# Side-chain swaps in a minibinder against a DUF1840 protein

The target was a DUF1840 domain-containing protein from Sutterellaceae, and the sequence used may represent one domain of it.

Target sequence: MAVVVFRSKVSGEVIMMRNHVEPVFKEAGIIFHERGAFLAQDLPSIIASLEQVIESIAQSEVPEDEDEAKEKPAMLASVAIKTRFYALLKLLRKASDKGVNVHWEPLT

The 76-residue minibinder began as: DSFFSEKSLKKLFDKIVVAFYSGLQAELIDNVTLFFNQLKRYSKKKRKKIFKKHLKNASKEEKELFEYFYKKYFGQ

Computed backbone of the complex, before any changes:
Amino acid sequence: MAVVVFRSKVSGEVIMMRNHVEPVFKEAGIIFHERGAFLAQDLPSIIASLEQVIESIAQSEVPEDEDEAKEKPAMLASVAIKTRFYALLKLLRKASDKGVNVHWEPLT
Amino acid sequence: DSFFSEKSLKKLFDKIVVAFYSGLQAELIDNVTLFFNQLKRYSKKKRKKIFKKHLKNASKEEKELFEYFYKKYFGQ
Repeated sequence: MAVVVFRSKVSGEVIMMRNHVEPVFKEAGIIFHERGAFLAQDLPSIIASLEQVIESIAQSEVPEDEDEAKEKPAMLASVAIKTRFYALLKLLRKASDKGVNVHWEPLT
Repeated sequence: DSFFSEKSLKKLFDKIVVAFYSGLQAELIDNVTLFFNQLKRYSKKKRKKIFKKHLKNASKEEKELFEYFYKKYFGQ
């Protein structure tokens, strides 16, 4: 399964590539089976862990010089980790605010 | 007419792909909606042919994404 969907009762679905999510969840200490759930009560700690990992990765993405930045073609350019995870974090924060669970499953 | 419509579908297809890899969910959903509403204007046989044409060289992730929405819009 290459594509995962995150769902809650209070938000639209968030569709992500599994290979982008998996390393971030691993570093955050989150078990990422093919399908799973976050309980509403756990969402604040999960969000904090994800934000910390995402911030750490974002700092390492900054090019050290102009030549490194120019070598990335637009199609292969690394999308900033914060941009990639913005929608997922928004879904998680809204679910936490509303006290609802979040679940994920394969898109197909 | 169908020639002009297929050019428009290609542009929407490319916008969906870019939004998907960029993680821009609102743009993804908006362009998916436009693409599939446009595809609805064709007969069942023709829209499947057009759909398969756009996916011919698509990545595994892109195929999963578009096939999910095709099923959601058309039931298969």

The site comprised strand residues, including the target's Val3 and Val14 to Met17, together with neighboring loops and helical residues such as Arg84. All structures and outcomes were computed, and none was measured experimentally. Each variant carried one swap in the binder and was compared with the working design, the best one up to that point.

## 1. Position 20

The variant carried glutamine in place of Phe20, a helix 1 residue that lay against the target's Val3 and Met17. Predicted affinity fell sharply. No reliable binding arrangement emerged, suggesting that a polar amide was a poor substitute for the ring on this nonpolar patch.

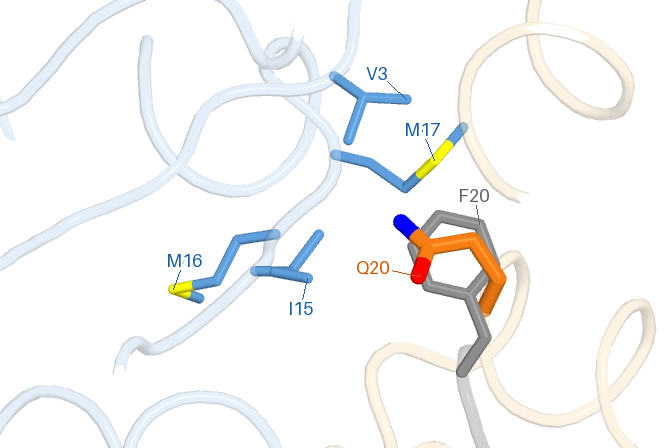
Glutamine (orange) in place of Phe20 (gray), with the target's Val3, Ile15, Met16 and Met17 in blue. Only one of the repeated predictions is pictured each time, with dashes for its possible hydrogen bonds; a bond that most other predictions lack is treated as absent in the text.

## 2. Position 23

Alanine was put in place of Gly23, a loop residue that only grazed the target's Thr83 and Arg84. This variant came out far ahead in the prediction and became the working design. Ala23 rested against Arg84. Its methyl group probably filled a small gap, and may also have stiffened the loop.

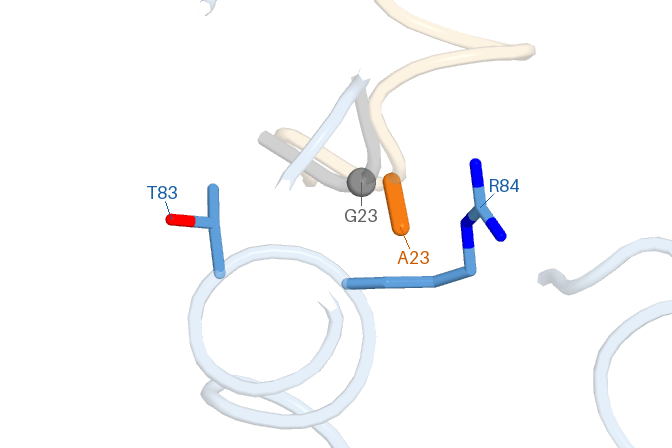
Alanine in place of Gly23, beside the target's Thr83 and Arg84.

## 3. Position 20

With Ala23 present, glutamine in place of Phe20 was tested again at the contact with the target's Val3 and Met17. The variant finished far behind in the prediction. Its placement was again uncertain, so Ala23 apparently could not compensate for the missing ring.

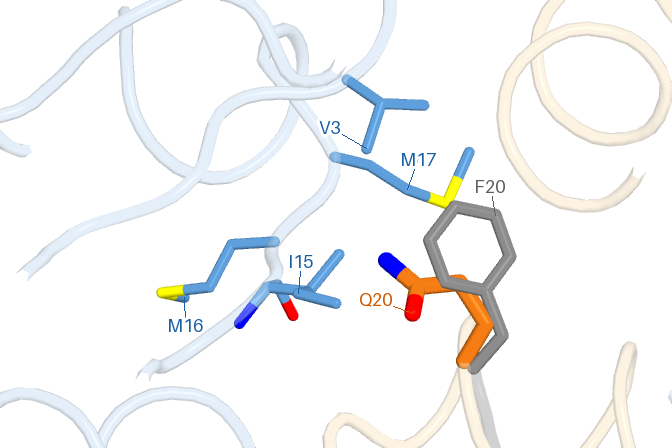
Glutamine in place of Phe20, near the target's Val3 and Met17.

## 4. Position 61

Aspartate went in place of Glu61, which reached from helix 4 to the target's Ala2, Val3 and Met17. A large fall in predicted affinity followed. Asp61 touched only Val3, and the binder's Glu64 lost contact with Ala2. The charge was unchanged, so the shorter side chain may have fitted less well.

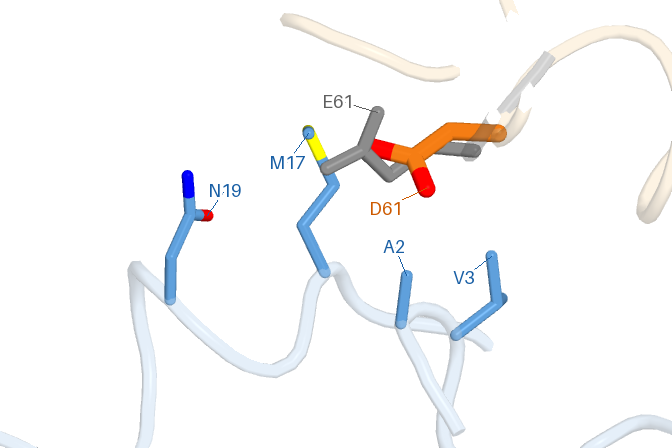
Aspartate in place of Glu61, with the target's Ala2, Val3, Met17 and Asn19.

## 5. Position 68

This variant had glutamate in place of Tyr68, a helix 4 residue that touched the target's Glu13 and Leu107 and hydrogen-bonded to Glu13. It came out far behind in the prediction.

The binder shifted, with Glu68 meeting the target's Val3 and hydrogen-bonding to Thr108. New contacts formed elsewhere, including a hydrogen bond from Glu61 to the target's His20, but the binder's Phe20, Tyr21 and Ala23 lost their respective contacts with Val3, Met17 and Arg84. Loss of the ring and repulsion from Glu13 could both have driven the move.

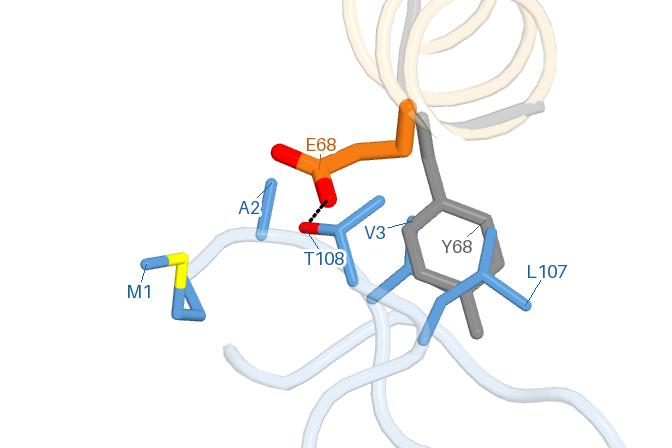
Glutamate in place of Tyr68, with the old binder laid onto the new pose near the target's Val3, Leu107 and Thr108.

## 6. Position 61

Methionine in place of Glu61 put an uncharged chain where glutamate had met the target's Ala2, Val3 and Met17. Predicted affinity fell steeply. Met61 kept those contacts, but the binder's Glu64 separated from Ala2 and Val3 and lost its hydrogen bond to the Val3 backbone. Similar reach without the carboxylate seemed insufficient.

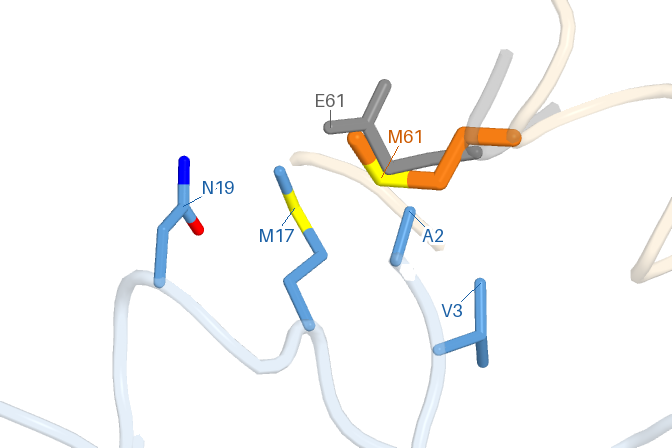
Methionine in place of Glu61, near the target's Ala2, Val3 and Met17.

## 7. Position 25

Proline was introduced in place of Gln25, a helix 2 residue that leaned on the target's Val14 and hydrogen-bonded to the backbone of Ile15. The prediction put this variant far behind. It yielded no dependable model of the complex. Proline cannot supply that side-chain hydrogen bond and may also have distorted the helix.

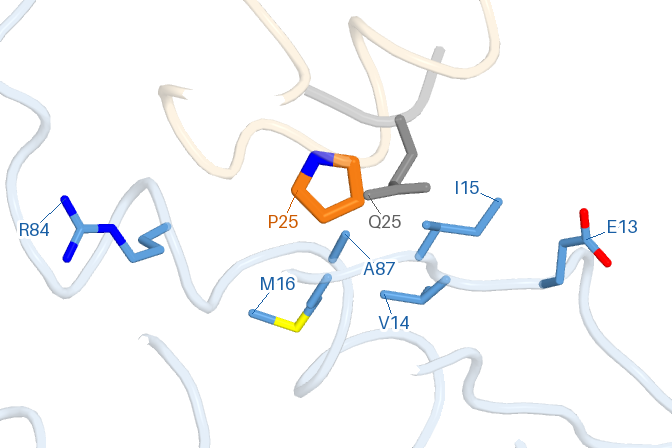
Proline in place of Gln25, with the target's Glu13 to Met16, Arg84 and Ala87.

## 8. Position 25

Phenylalanine in place of Gln25 brought a ring to the position that touched the target's Val14 and bonded to the Ile15 backbone. Predicted affinity dropped by a wide margin, and the binder could not be placed with confidence. Phenylalanine is compatible with helices, so the missing hydrogen bond was a likely cause shared with proline.

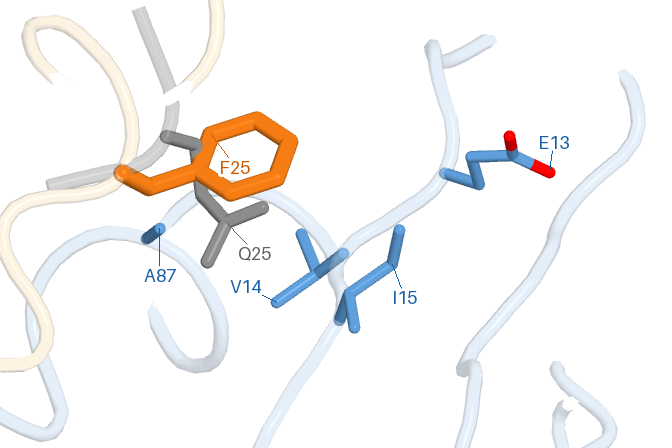
Phenylalanine in place of Gln25, beside the target's Glu13, Val14, Ile15 and Ala87.

## 9. Position 21

The swap was glutamate in place of Tyr21, which lay in helix 1 against the target's Met17. Predicted affinity rose clearly, and the variant, now carrying Glu21 and Ala23, became the working design.

Glu21 retained the Met17 contact, and its backbone formed a hydrogen bond to the target's Arg84. The binder's Ser22 also reached Val79, and Ala23 reached Met16. The smaller side chain may have let this segment settle closer. Its negative charge could suit the nearby arginine, although no salt bridge was seen.

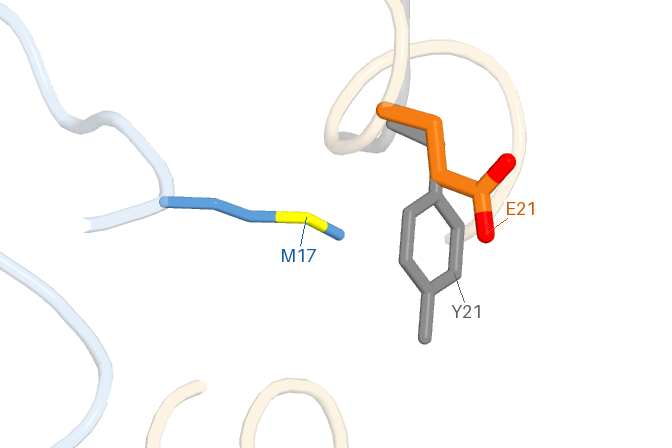
Glutamate in place of Tyr21, next to the target's Met17.

## 10. Position 20

Glutamine was tried in place of Phe20 in the new working design, where the ring still covered the target's Val3 and Met17. The variant came out far behind in the prediction. This time a pose was obtained, with Gln20 touching Met17 but not Val3. The binder's Ala23 lost Met16, while its Lys72 gained a salt bridge to the target's Glu13. That ion pair apparently could not offset the reduced nonpolar packing.

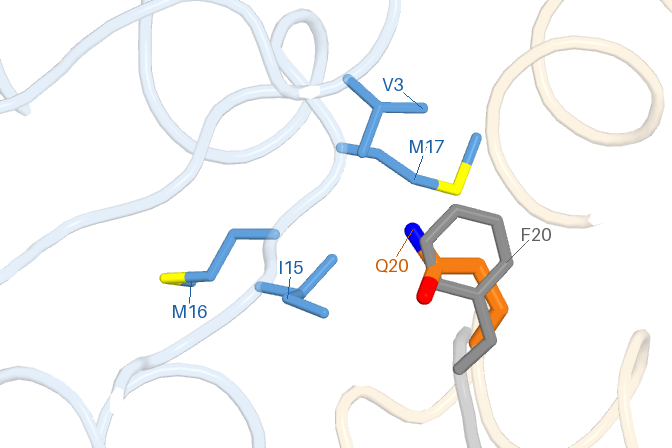
Glutamine in place of Phe20, with the target's Val3 and Ile15 to Met17.

## 11. Position 25

Proline again stood in place of Gln25, which now touched the target's Val14 and Ile15 while bonding to the Ile15 backbone. The fall in predicted affinity was large. No trustworthy pose resulted, consistent with a continued need for the glutamine's hydrogen bond.

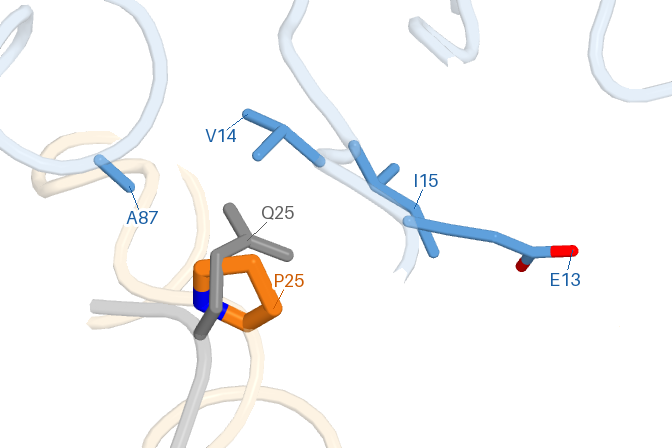
Proline in place of Gln25, near the target's Val14 and Ile15.

## 12. Position 61

Tryptophan in place of Glu61 added bulk at the contact with the target's Ala2, Val3 and Met17. The prediction left this variant far behind. Trp61 kept only Met17. The binder's Phe20 gained contacts with Ile15 and Met16, and Tyr68 with Glu13, but Ser22 lost Val79, Ala23 lost Met16 and Glu64 lost Val3. The large, uncharged ring probably disturbed the surrounding fit.

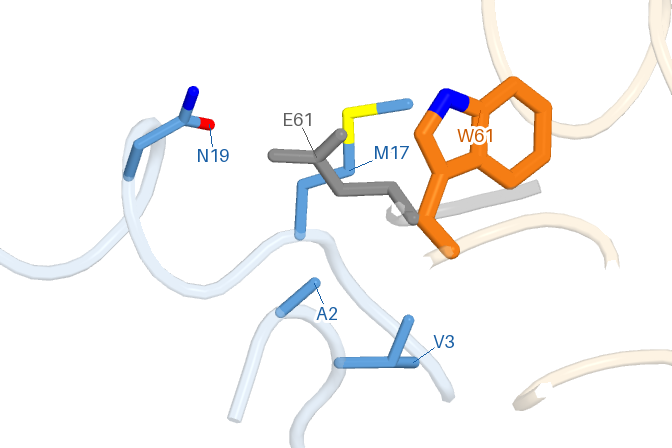
Tryptophan in place of Glu61, beside the target's Ala2, Val3 and Met17.

## 13. Position 69

Isoleucine was put in place of Phe69, a helix 4 residue resting on the target's Ile15. Predicted affinity fell substantially. Ile69 made no lasting contact with the target, probably because the branched side chain, though hydrophobic, lacked the ring's reach.

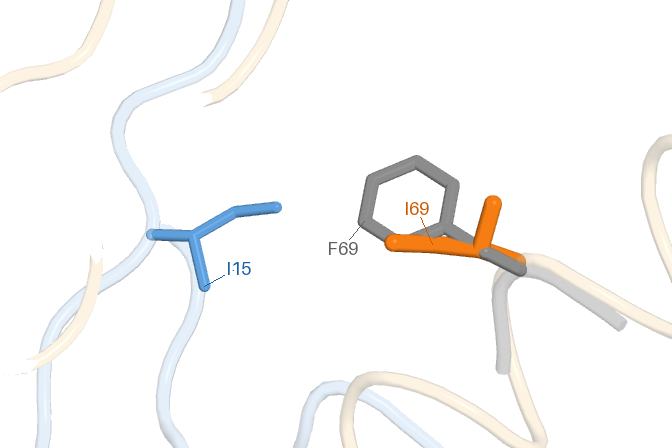
Isoleucine in place of Phe69, with the target's Ile15.

## 14. Position 61

Aspartate in place of Glu61 was retested with Glu21 present, at the contact with the target's Ala2, Val3 and Met17. It came out far behind in the prediction. Here Asp61 preserved all of those contacts, so they did not explain the result.

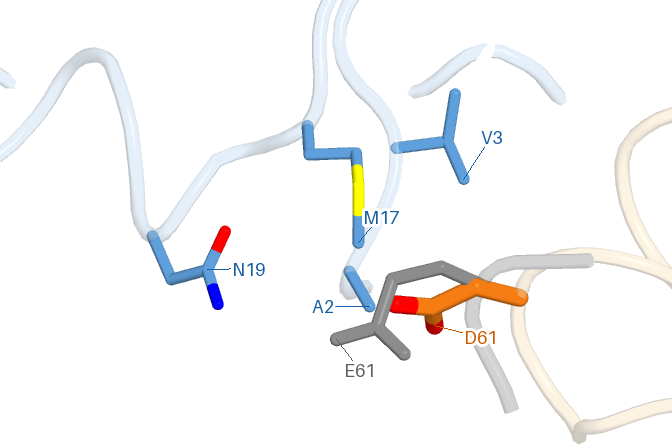
Aspartate in place of Glu61, near the target's Ala2, Val3 and Met17.

## 15. Position 57

The variant had glycine in place of Asn57, a loop residue with no persistent hold on the target. Predicted affinity was essentially unchanged, and the swap was not kept. Gly57 also stayed clear of the target. The binder's Ala23 lost contact with Met16, suggesting that this contact alone contributed little.

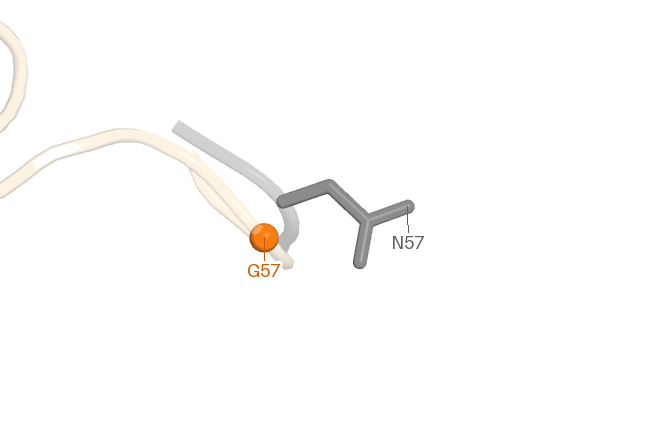
Glycine in place of Asn57, with no target residue close enough to be drawn.

## 16. Position 76

Aspartate went in place of Gln76, the binder's last residue, which did not consistently touch the target. The variant came out about level in the prediction, and the working design stood. Asp76 likewise remained outside the interface, where the added charge presumably mattered little.

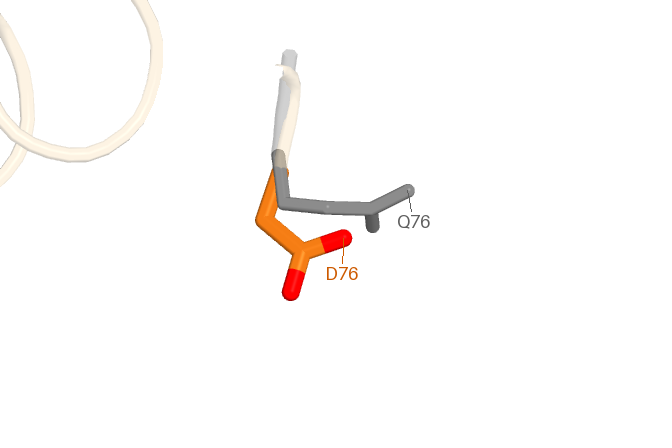
Aspartate in place of Gln76, with no target residue near enough to be shown.

## 17. Position 20

Proline was tested in place of Phe20, the ring lying over the target's Val3 and Met17. Predicted affinity fell markedly, and the model gave no reliable placement. Like glutamine, proline probably could not cover the patch, and it may also have strained helix 1.

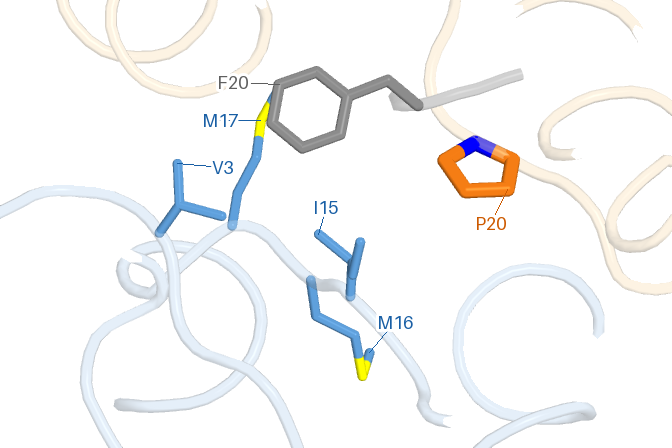
Proline in place of Phe20, with the variant laid onto the earlier design's pose near the target's Val3 and Met17.

## Final design and what the predictions favored

The best design carried glutamate in place of Tyr21 and alanine in place of Gly23. It came out far ahead of the start in the prediction, and its interface was modelled with confidence.

Final sequence: DSFFSEKSLKKLFDKIVVAFESALQAELIDNVTLFFNQLKRYSKKKRKKIFKKHLKNASKEEKELFEYFYKKYFGQ

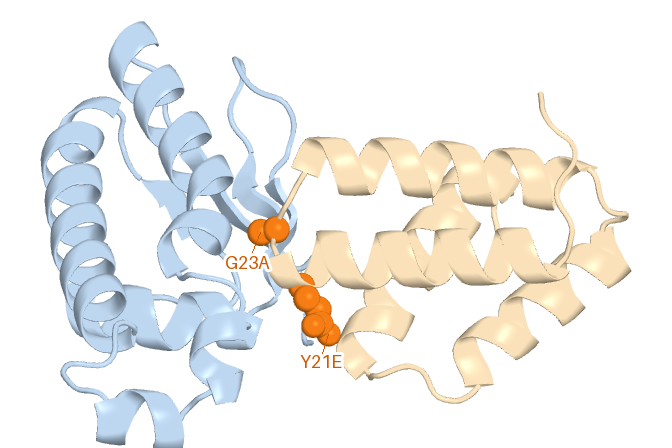
The final complex, with the target pale blue, the binder pale orange and the changed side chains, Glu21 and Ala23, as orange spheres.

The predictions favored aromatic rings on the target's nonpolar surface: the binder's Phe20 over Val3 and Met17, Phe69 on Ile15, and Tyr68 beside Leu107. They also favored polar side chains that could bond to the target's backbone, with Gln25 at Ile15 and Glu64 at Ala2 and Val3, although Glu64 itself was never swapped. At binder position 61, glutamate was preferred to shorter, uncharged or bulkier alternatives. Near the target's Arg84, alanine did better than glycine at binder position 23, and glutamate better than tyrosine at position 21.

The swaps to avoid, on these predictions, were those that removed the rings at binder positions 20, 68 and 69, gave up the hydrogen bond of Gln25, or replaced Glu61. Those tried away from the interface, at positions 57 and 76, made little predicted difference.